# Shaping a minibinder against a HEPN domain-containing protein

The target is a HEPN domain-containing protein from Sulfolobaceae.

Target sequence: MVSNEANDLMIKAQRYMELAKLALEKGFYSEVCFLSSLAAELYIKGVSLAITGGFPTVHDLREILNYIRINRKSESTIIDEFIRENREELRLLSNEYLVSRYNLGYTYVKEDAEDCLNILLKVINFGNKLLQ

Starting binder sequence: MTLTERIGEKFEEVLERFGRRHGLTLERLVFEPIPEDGIAAVFVAFNGASLTLLLEKDSDGNFYLDEIPSRAFSREDFTDEEYAELNRIARLIR

The predicted pose of the binder on its target:
């Protein structure tokens, strides 16, 4: 049974995903990526809390997944595989949280936003696999 | 003018002033209520930064400002008067 705190994190993540989809529809492409990064972080922290009882105070998705791996050895191999197969995507989405205040010289286009949402969906789907 | 449009204009007035105080010009604001999910969003683009207001319905059925996702700004960048005004506008959402 998922704790109230873990469930609250995952519900908030789903709300950020709804906002990211709205942002895509309205042409706010940078916000799609930022909201997707927040959603992914909250979701995987919720999964971590549910199955290990805690989560690290970091923003990098790979660090959160590593925390789960270290604390749930039965899933270590599938988590290692997920990180390895998605290394660049996980780094890309994690970095959307850390992008500087003014991202001079780069204009987000629709394809960037769609890529961010696709990575978010991969993370959510993997999190759900861990909760089974 | 619809209620949603009137509420959007009220958010626009506050965010325009907020932007000017930070040396930015408001370029676009979109207010999107999703009442069936108990949330609403205000997407805000300035000429060099952006933010989103995440609005959520409380247990009494009133919307309030829950989060301000932004690379550029956080709650501390708003004056207490601006923050309170945003919450008063949120309460108009039906």
């Amino acid at each position: 049974m998922v704790s109230n705190e873990a469930n609250d994190l995952m519900i908030k993540a789903q709300r950020y995903m709804e906002l990211a989809k709205l942002a895509l529809e309205k042409g706010f492409y940078s916000e799609v990526c930022f909201l997707s990064s927040l959603a992914a972080e909250l979701y995987i922290k919720g999964v971590s809390l549910a199955i290990t009882g805690g989560f690290p105070t970091v923003h990098d998705l790979r660090e959160i997944l590593n925390y789960i791996r270290i604390n749930r050895k039965s899933e270590s191999t599938i988590i290692d595989e997920f990180i390895r197969e998605n290394r660049e995507e996980l780094r890309l989405l994690s970095n959307e949280y850390l992008v500087s205040r003014y991202n001079l010289g780069y204009t987000y286009v629709k394809e960037d936003a769609e890529d961010c949402l696709n990575i978010l969906l991969k993370v959510i789907n993997f999190g759900n696999k861990l909760l089974q | 003018m619809t209620l949603t449009e009137r509420i959007g204009e009220k958010f626009e007035e506050v965010l325009e002033r907020f932007g000017r105080r930070h040396g930015l010009t408001l370029e676009r604001l979109v207010f999107e209520p999703i009442p069936e999910d108990g949330i609403a969003a205000v997407f805000v683009a300035f000429n060099g930064a952006s933010l989103t207001l995440l609005l959520e319905k409380d247990s009494d059925g009133n919307f309030y400002l829950d989060e301000i996702p932004s690379r550029a700004f956080s709650r501390e960048d708003f004056t207490d008067e601006e923050y309170a005004e945003l919450n008063r506008i949120a309460r108009l959402i039906r």

Every structure and binding effect described here is a computed prediction, not a measurement.

## The binder's sheet and adjoining loops

What happens when the starting binder, our first parent, receives R28M/D37I/F73Y?

Prediction: The mutant ranks far worse and cannot be placed reliably on the target. In the parent, Arg28 on strand 1 hydrogen-bonds to the backbone of target Lys26 and rests against target Phe28. Methionine's side chain cannot donate that bond. In the binder's loops, Asp37 lies near the like-charged target Glu18 and Phe73 grazes target Arg101, so any of the mutations could contribute.

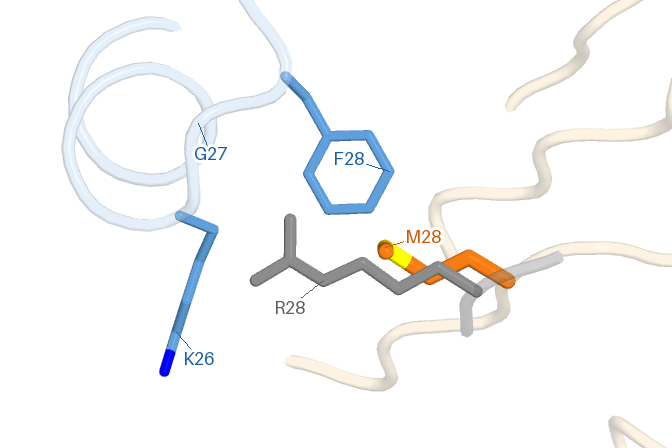
R28M with target Lys26, Gly27 and Phe28; in close-ups the old side chain is gray, the new one orange and target residues blue. Here and below, any dashes link polar atoms that lie close in one sampled model; some don't hold up in repeat predictions, and the text doesn't count them.

How does I34T/A41W/L54V, spanning strands 1 to 3, fare?

Prediction: It underperforms badly in silico, and its binding mode is uncertain. The parent's Ile34 meets target Leu22, its Leu54 lies against target Tyr16 and Leu19, and its Ala41 just reaches Leu19. Shrinking two side chains while enlarging another may spoil the fit to this hydrophobic helix face.

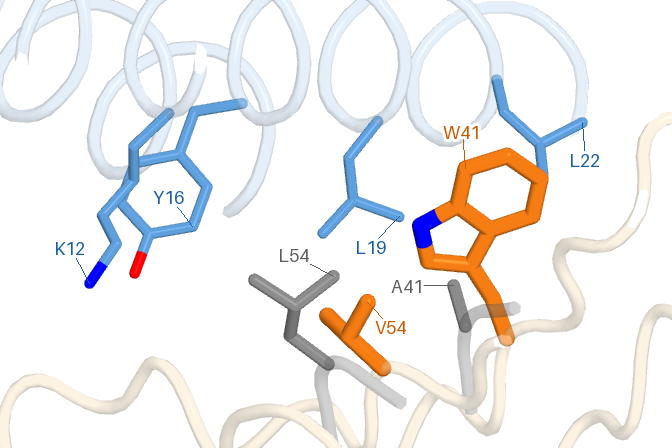
L54V and A41W with target Lys12, Tyr16, Leu19 and Leu22.

What about A41E/L51I/L54F, in strands 2 and 3?

Prediction: This mutant ranks far worse, with no dependable model of the complex. Glutamate brings a charge near the nonpolar target Leu19, and phenylalanine needs more room there than binder Leu54. Either could be costly, and a role for binder Leu51, which only brushes target Glu31, is not excluded.

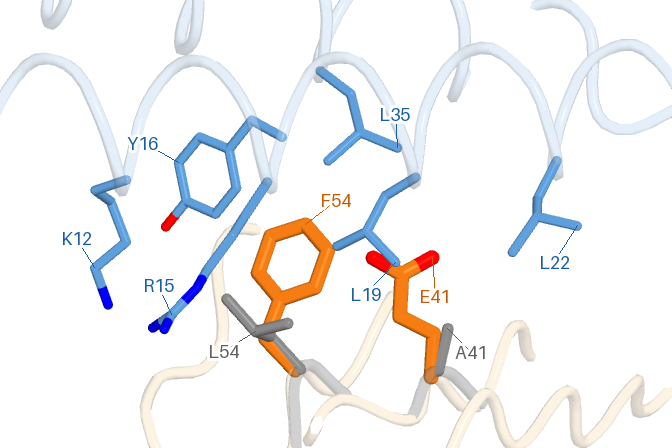
L54F and A41E overlaid on the parent's pose, with target residues including Tyr16, Leu19 and Leu22.

Where does R28W/A45L/S70Q rank?

Prediction: It ranks far worse than the parent, and its placement is unresolved. Binder Arg28 and Ala45, on strands 1 and 2, both touch target Phe28, so bulkier replacements might crowd that ring. The binder's loop residue Ser70 makes only glancing contact with target Phe34.

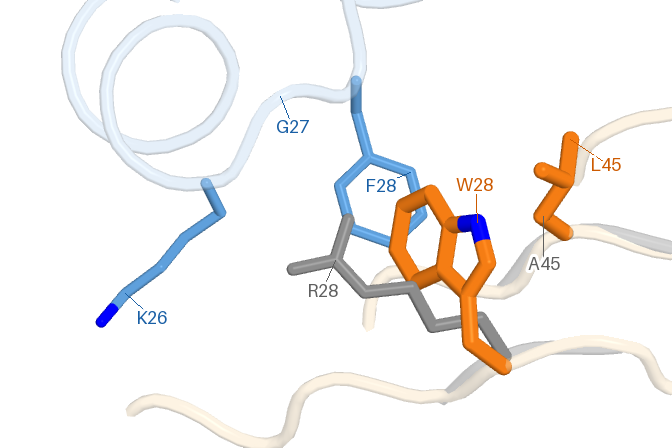
R28W and A45L overlaid on the parent's pose, with target Lys26, Gly27 and Phe28.

And R28W by itself?

Prediction: The single mutant also ranks far worse, without a credible docking arrangement. Arginine's flexible chain can lie along target Phe28 while its tip reaches the backbone of target Lys26. A rigid indole probably cannot do both jobs.

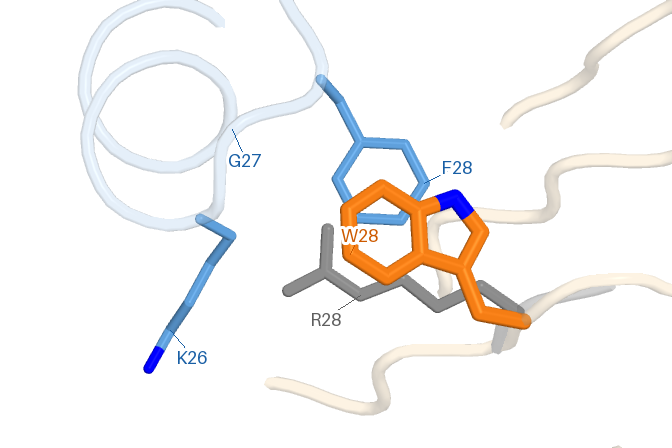
R28W overlaid on the parent's pose, with target Lys26, Gly27 and Phe28.

What does E67P do in strand 4?

Prediction: It underperforms in silico. Binder Glu67 forms a salt bridge with target Lys12, whereas proline finds no lasting contact. The losses spread: binder Glu56 stops packing against target Arg15, binder Pro69 leaves target Leu35, and binder Arg71 loses a hydrogen bond to target Ser30. Proline restricts the backbone and may shift its neighbours.

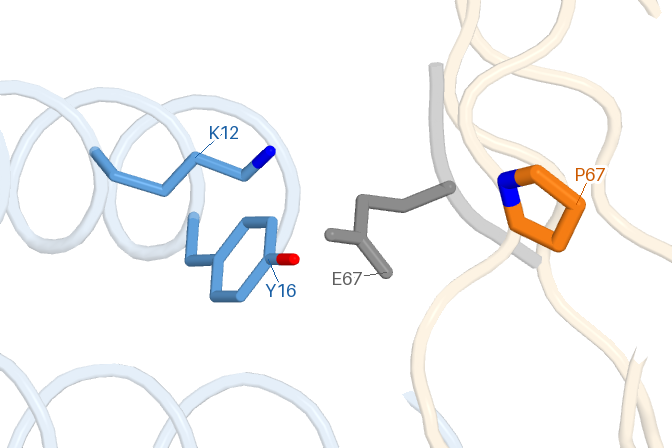
E67P with target Lys12 and Tyr16.

How does the binder respond to R28L/S70V/A72W?

Prediction: It ranks far worse, and no trustworthy complex emerges. Leucine cannot reproduce the hydrogen bond from binder Arg28 to target Lys26. In the loop, binder Ser70 skims target Phe34, while binder Ala72 touches target Arg101 and uses its own backbone to hydrogen-bond to it. Extra bulk might disturb this loop, but the effects cannot be separated.

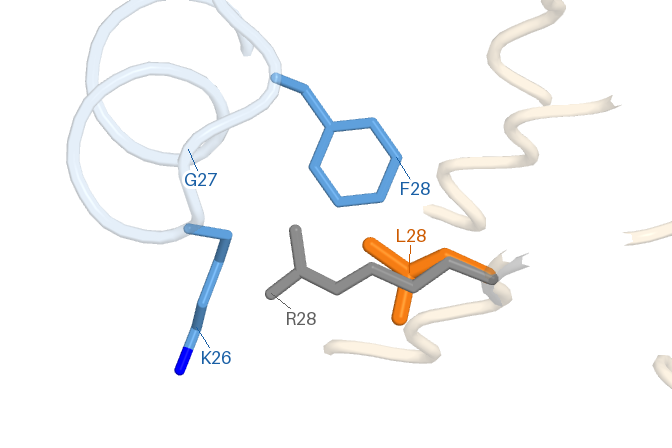
R28L overlaid on the parent's pose, with target Lys26, Gly27 and Phe28.

What follows from F43W, an exchange of aromatic rings in strand 2?

Prediction: The mutant underperforms by a wide margin in silico, with its position on the target in doubt. Binder Phe43 nestles among target Leu22, Ala23 and Phe28. That nonpolar niche seems to suit a phenyl ring better than the larger indole with its polar NH.

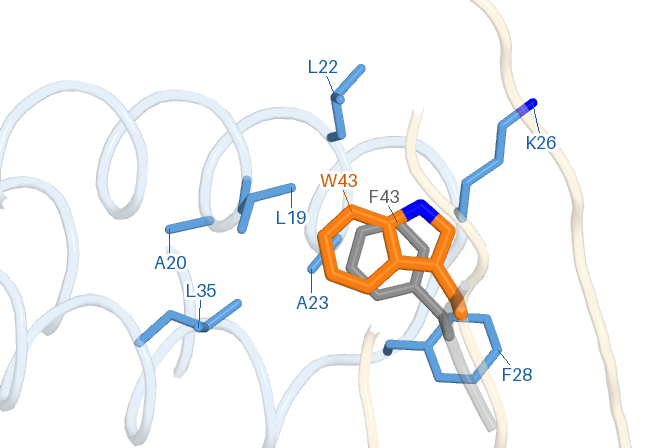
F43W with target residues including Leu22, Ala23 and Phe28.

## Strands 1 and 4, and positions off the contact face

How does E32Q/E67P/P69L compare with the parent?

Prediction: It ranks better and becomes the new parent. On strand 1, binder Gln32 keeps glutamate's packing against target Leu22 and Lys26, with a hydrogen bond to Lys26 replacing the salt bridge. On strand 4, Pro67 gives up the salt bridge to target Lys12 and only grazes target Tyr16. Binder Leu69 retains proline's contacts with target Tyr16 and Leu35, though not with Phe34.

Because E67P alone ranks worse, the gain presumably comes from the other mutations or from the combination. Leucine may fit the hydrophobic patch well, and it generally suits a strand better than proline, but no mutant isolates that effect.

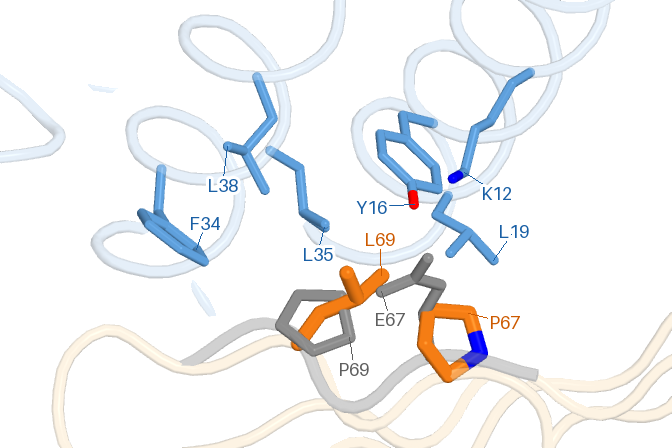
P69L and E67P with target residues including Lys12, Tyr16, Phe34 and Leu35.

With those mutations in place, what is the effect of F18M in the binder's first helix?

Prediction: The mutant ranks far worse and lacks a well-defined binding mode. Binder Phe18 has no persistent contact with the target, so the interface offers no explanation. The ring may support the binder's own fold.

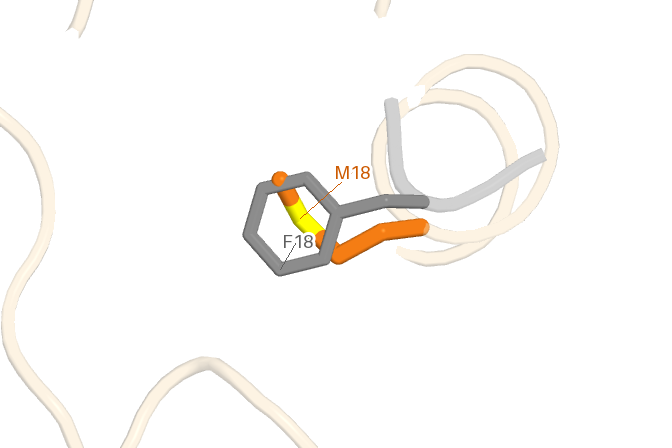
F18M, with no target residue near enough to draw.

How does L69I, a swap between isomers in strand 4, turn out?

Prediction: It underperforms heavily in silico, leaving the complex uncertain. Binder Leu69 sits against target Tyr16 and Leu35. Isoleucine is similarly hydrophobic but branches closer to the backbone, which suggests that shape matters here.

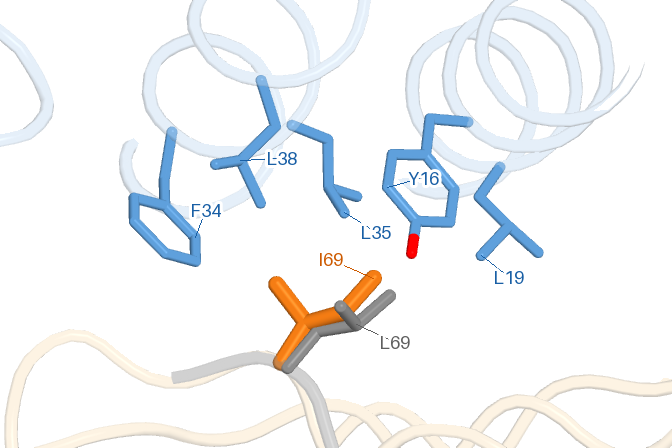
L69I overlaid on the parent's pose, with target residues including Tyr16, Phe34 and Leu35.

What does the loop mutation D60S do?

Prediction: The mutant ranks about level with the parent, which is kept. Neither aspartate nor serine at binder position 60 stays in touch with the target, consistent with this charge mattering little.

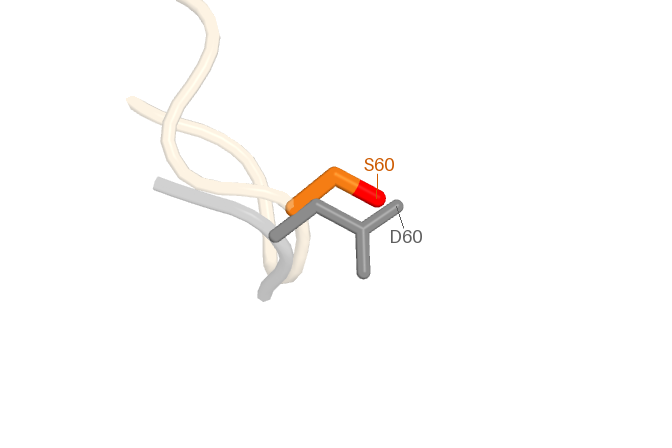
D60S, with no target residue near enough to draw.

## The sheet opposite the target's helices

What comes of A45S/L54F/E56S, in strands 2 and 3?

Prediction: It ranks far worse, with no reliable placement. Binder position 45 turns polar beside target Phe28, and position 54 grows against target Tyr16 and Leu19. Serine also cannot replace the salt bridge between binder Glu56 and target Arg15. Each is a plausible cost.

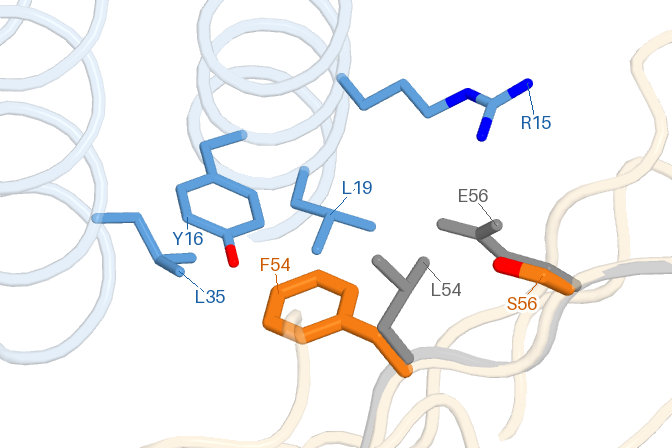
L54F and E56S overlaid on the parent's pose, with target Arg15, Tyr16, Leu19 and Leu35.

How does P67F fare in strand 4?

Prediction: This mutant ranks far worse and does not settle convincingly on the target. Binder Pro67 has only marginal contact with target Tyr16. An aromatic ring could in principle extend that contact, but it may lack room or alter the local backbone.

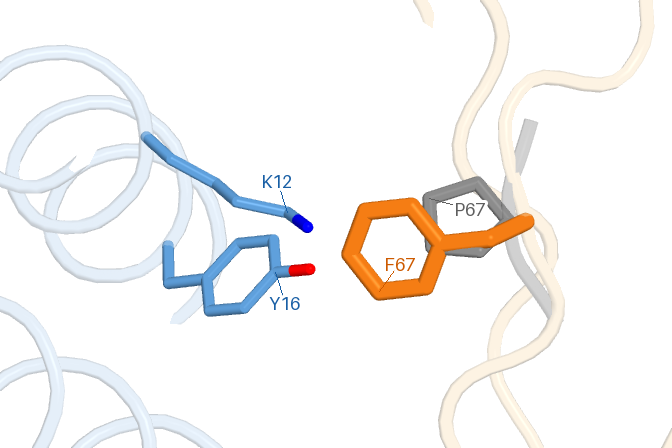
P67F overlaid on the parent's pose, with target Lys12 and Tyr16.

And A41F, in strand 2?

Prediction: It greatly underperforms in silico, with an unresolved binding mode. Binder Ala41 scarcely reaches target Leu19, yet light contact need not mean spare room. The earlier mutants carrying tryptophan or glutamate here also rank far worse, consistent with a need for a small residue.

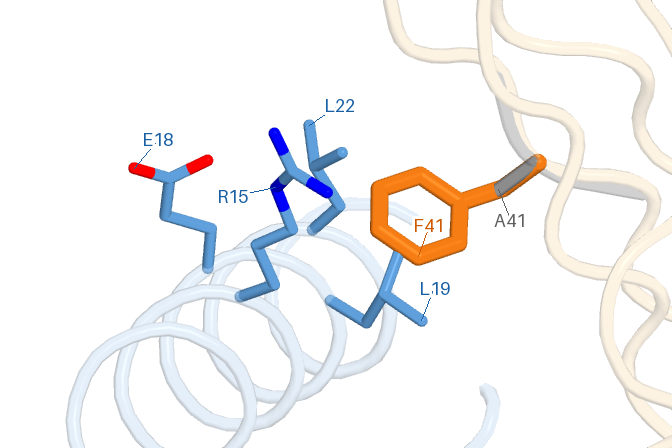
A41F overlaid on the parent's pose, with target Arg15, Glu18, Leu19 and Leu22.

Where does V30M/S50N/L69M, across strands 1, 3 and 4, land?

Prediction: It ranks far worse, and the modelled complex is unreliable. In the parent, Val30 leans on target Lys26 and Phe28, Ser50 touches and hydrogen-bonds to target Glu31, and Leu69 meets target Tyr16 and Leu35. Every replacement is longer and might overfill its site, but none can be singled out.

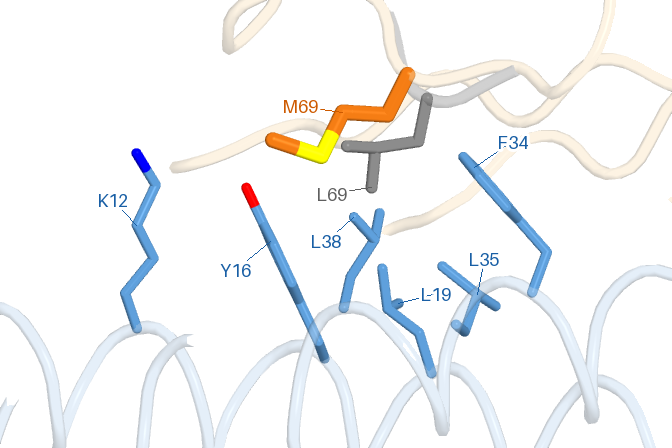
L69M overlaid on the parent's pose, with target residues including Tyr16, Phe34 and Leu35.

## The loops and their surroundings

What happens with H22Y/G48W/L54W?

Prediction: The mutant ranks far worse, with no clear docking arrangement. The parent's loop residue Gly48 shares a backbone-to-backbone hydrogen bond with target Asn103, which may depend on glycine's flexibility. Tryptophan at binder position 54 may crowd target Tyr16 and Leu19. Binder His22, in the first helix, has no regular target contact to judge by.

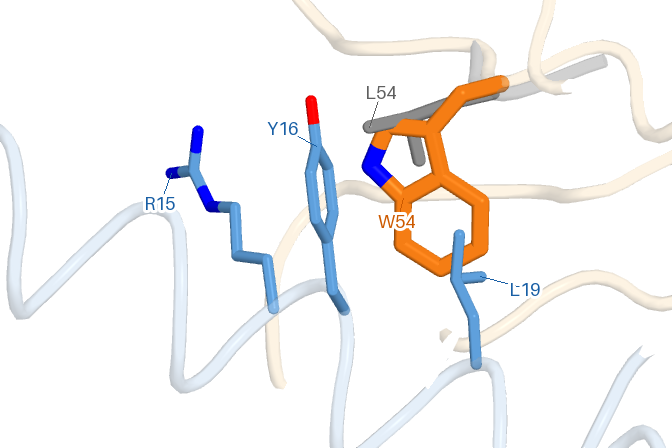
L54W overlaid on the parent's pose, with target Arg15, Tyr16 and Leu19.

What does E36K, a charge reversal in the loop after strand 1, do?

Prediction: It far outperforms the parent in silico and is carried forward. Neither glutamate nor lysine here holds a steady contact with the target, so direct contacts do not explain the gain. One possibility is that a less negative loop eases repulsion, since neighbouring binder Asp37 lies near target Glu18 in the starting model.

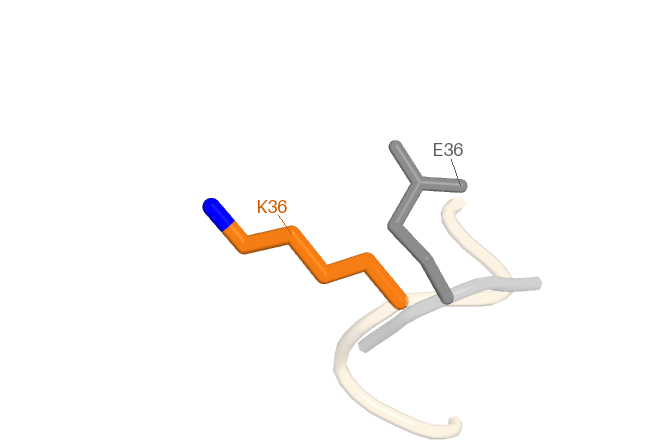
E36K, with no target residue near enough to draw.

## What this target wants from a binder

The best design overall carries E32Q/E36K/E67P/P69L. It ranks far better than the starting binder, and its interface is predicted with confidence.

Final binder sequence: MTLTERIGEKFEEVLERFGRRHGLTLERLVFQPIPKDGIAAVFVAFNGASLTLLLEKDSDGNFYLDPILSRAFSREDFTDEEYAELNRIARLIR

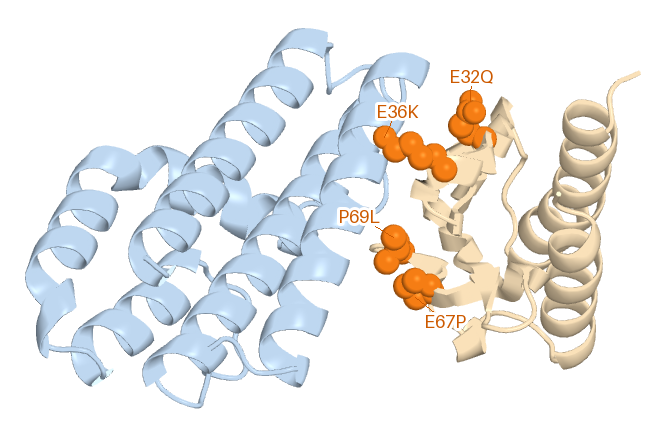
The whole final complex, with the target pale blue, the binder pale orange and side chains that differ from the start as orange spheres.

The predictions favor a closely fitted hydrophobic sheet. Binder Phe43 sits among target Leu22, Ala23 and Phe28, with binder Val30 and Ala45 also meeting Phe28. Medium aliphatic side chains cover the target's helices: binder Ile34 against Leu22, Ile39 against Arg15, Leu54 against Leu19, and Leu69 against Tyr16 and Leu35.

Around this patch, they favor matched polar groups. Binder Arg28 and Gln32 hydrogen-bond to target Lys26, and binder Ser50 and Thr52 to target Glu31. Binder Glu56 forms a salt bridge with target Arg15, while binder Arg71 pairs with target Glu96 and lies against target Phe34 and Val99. Outside the contacts, lysine is preferred to glutamate at binder position 36, and phenylalanine to methionine at 18.

The predictions argue against aromatic bulk at binder positions 28, 41 and 67, tryptophan at 43 and isoleucine at 69. Proline at 67 ranks worse alone and is supported only alongside Gln32 and Leu69. Evidence against changing Leu54 or Ala45 is less direct, because those mutations always come with others. Overall, the modelled interface favors side chains of matching shape over added hydrophobic bulk.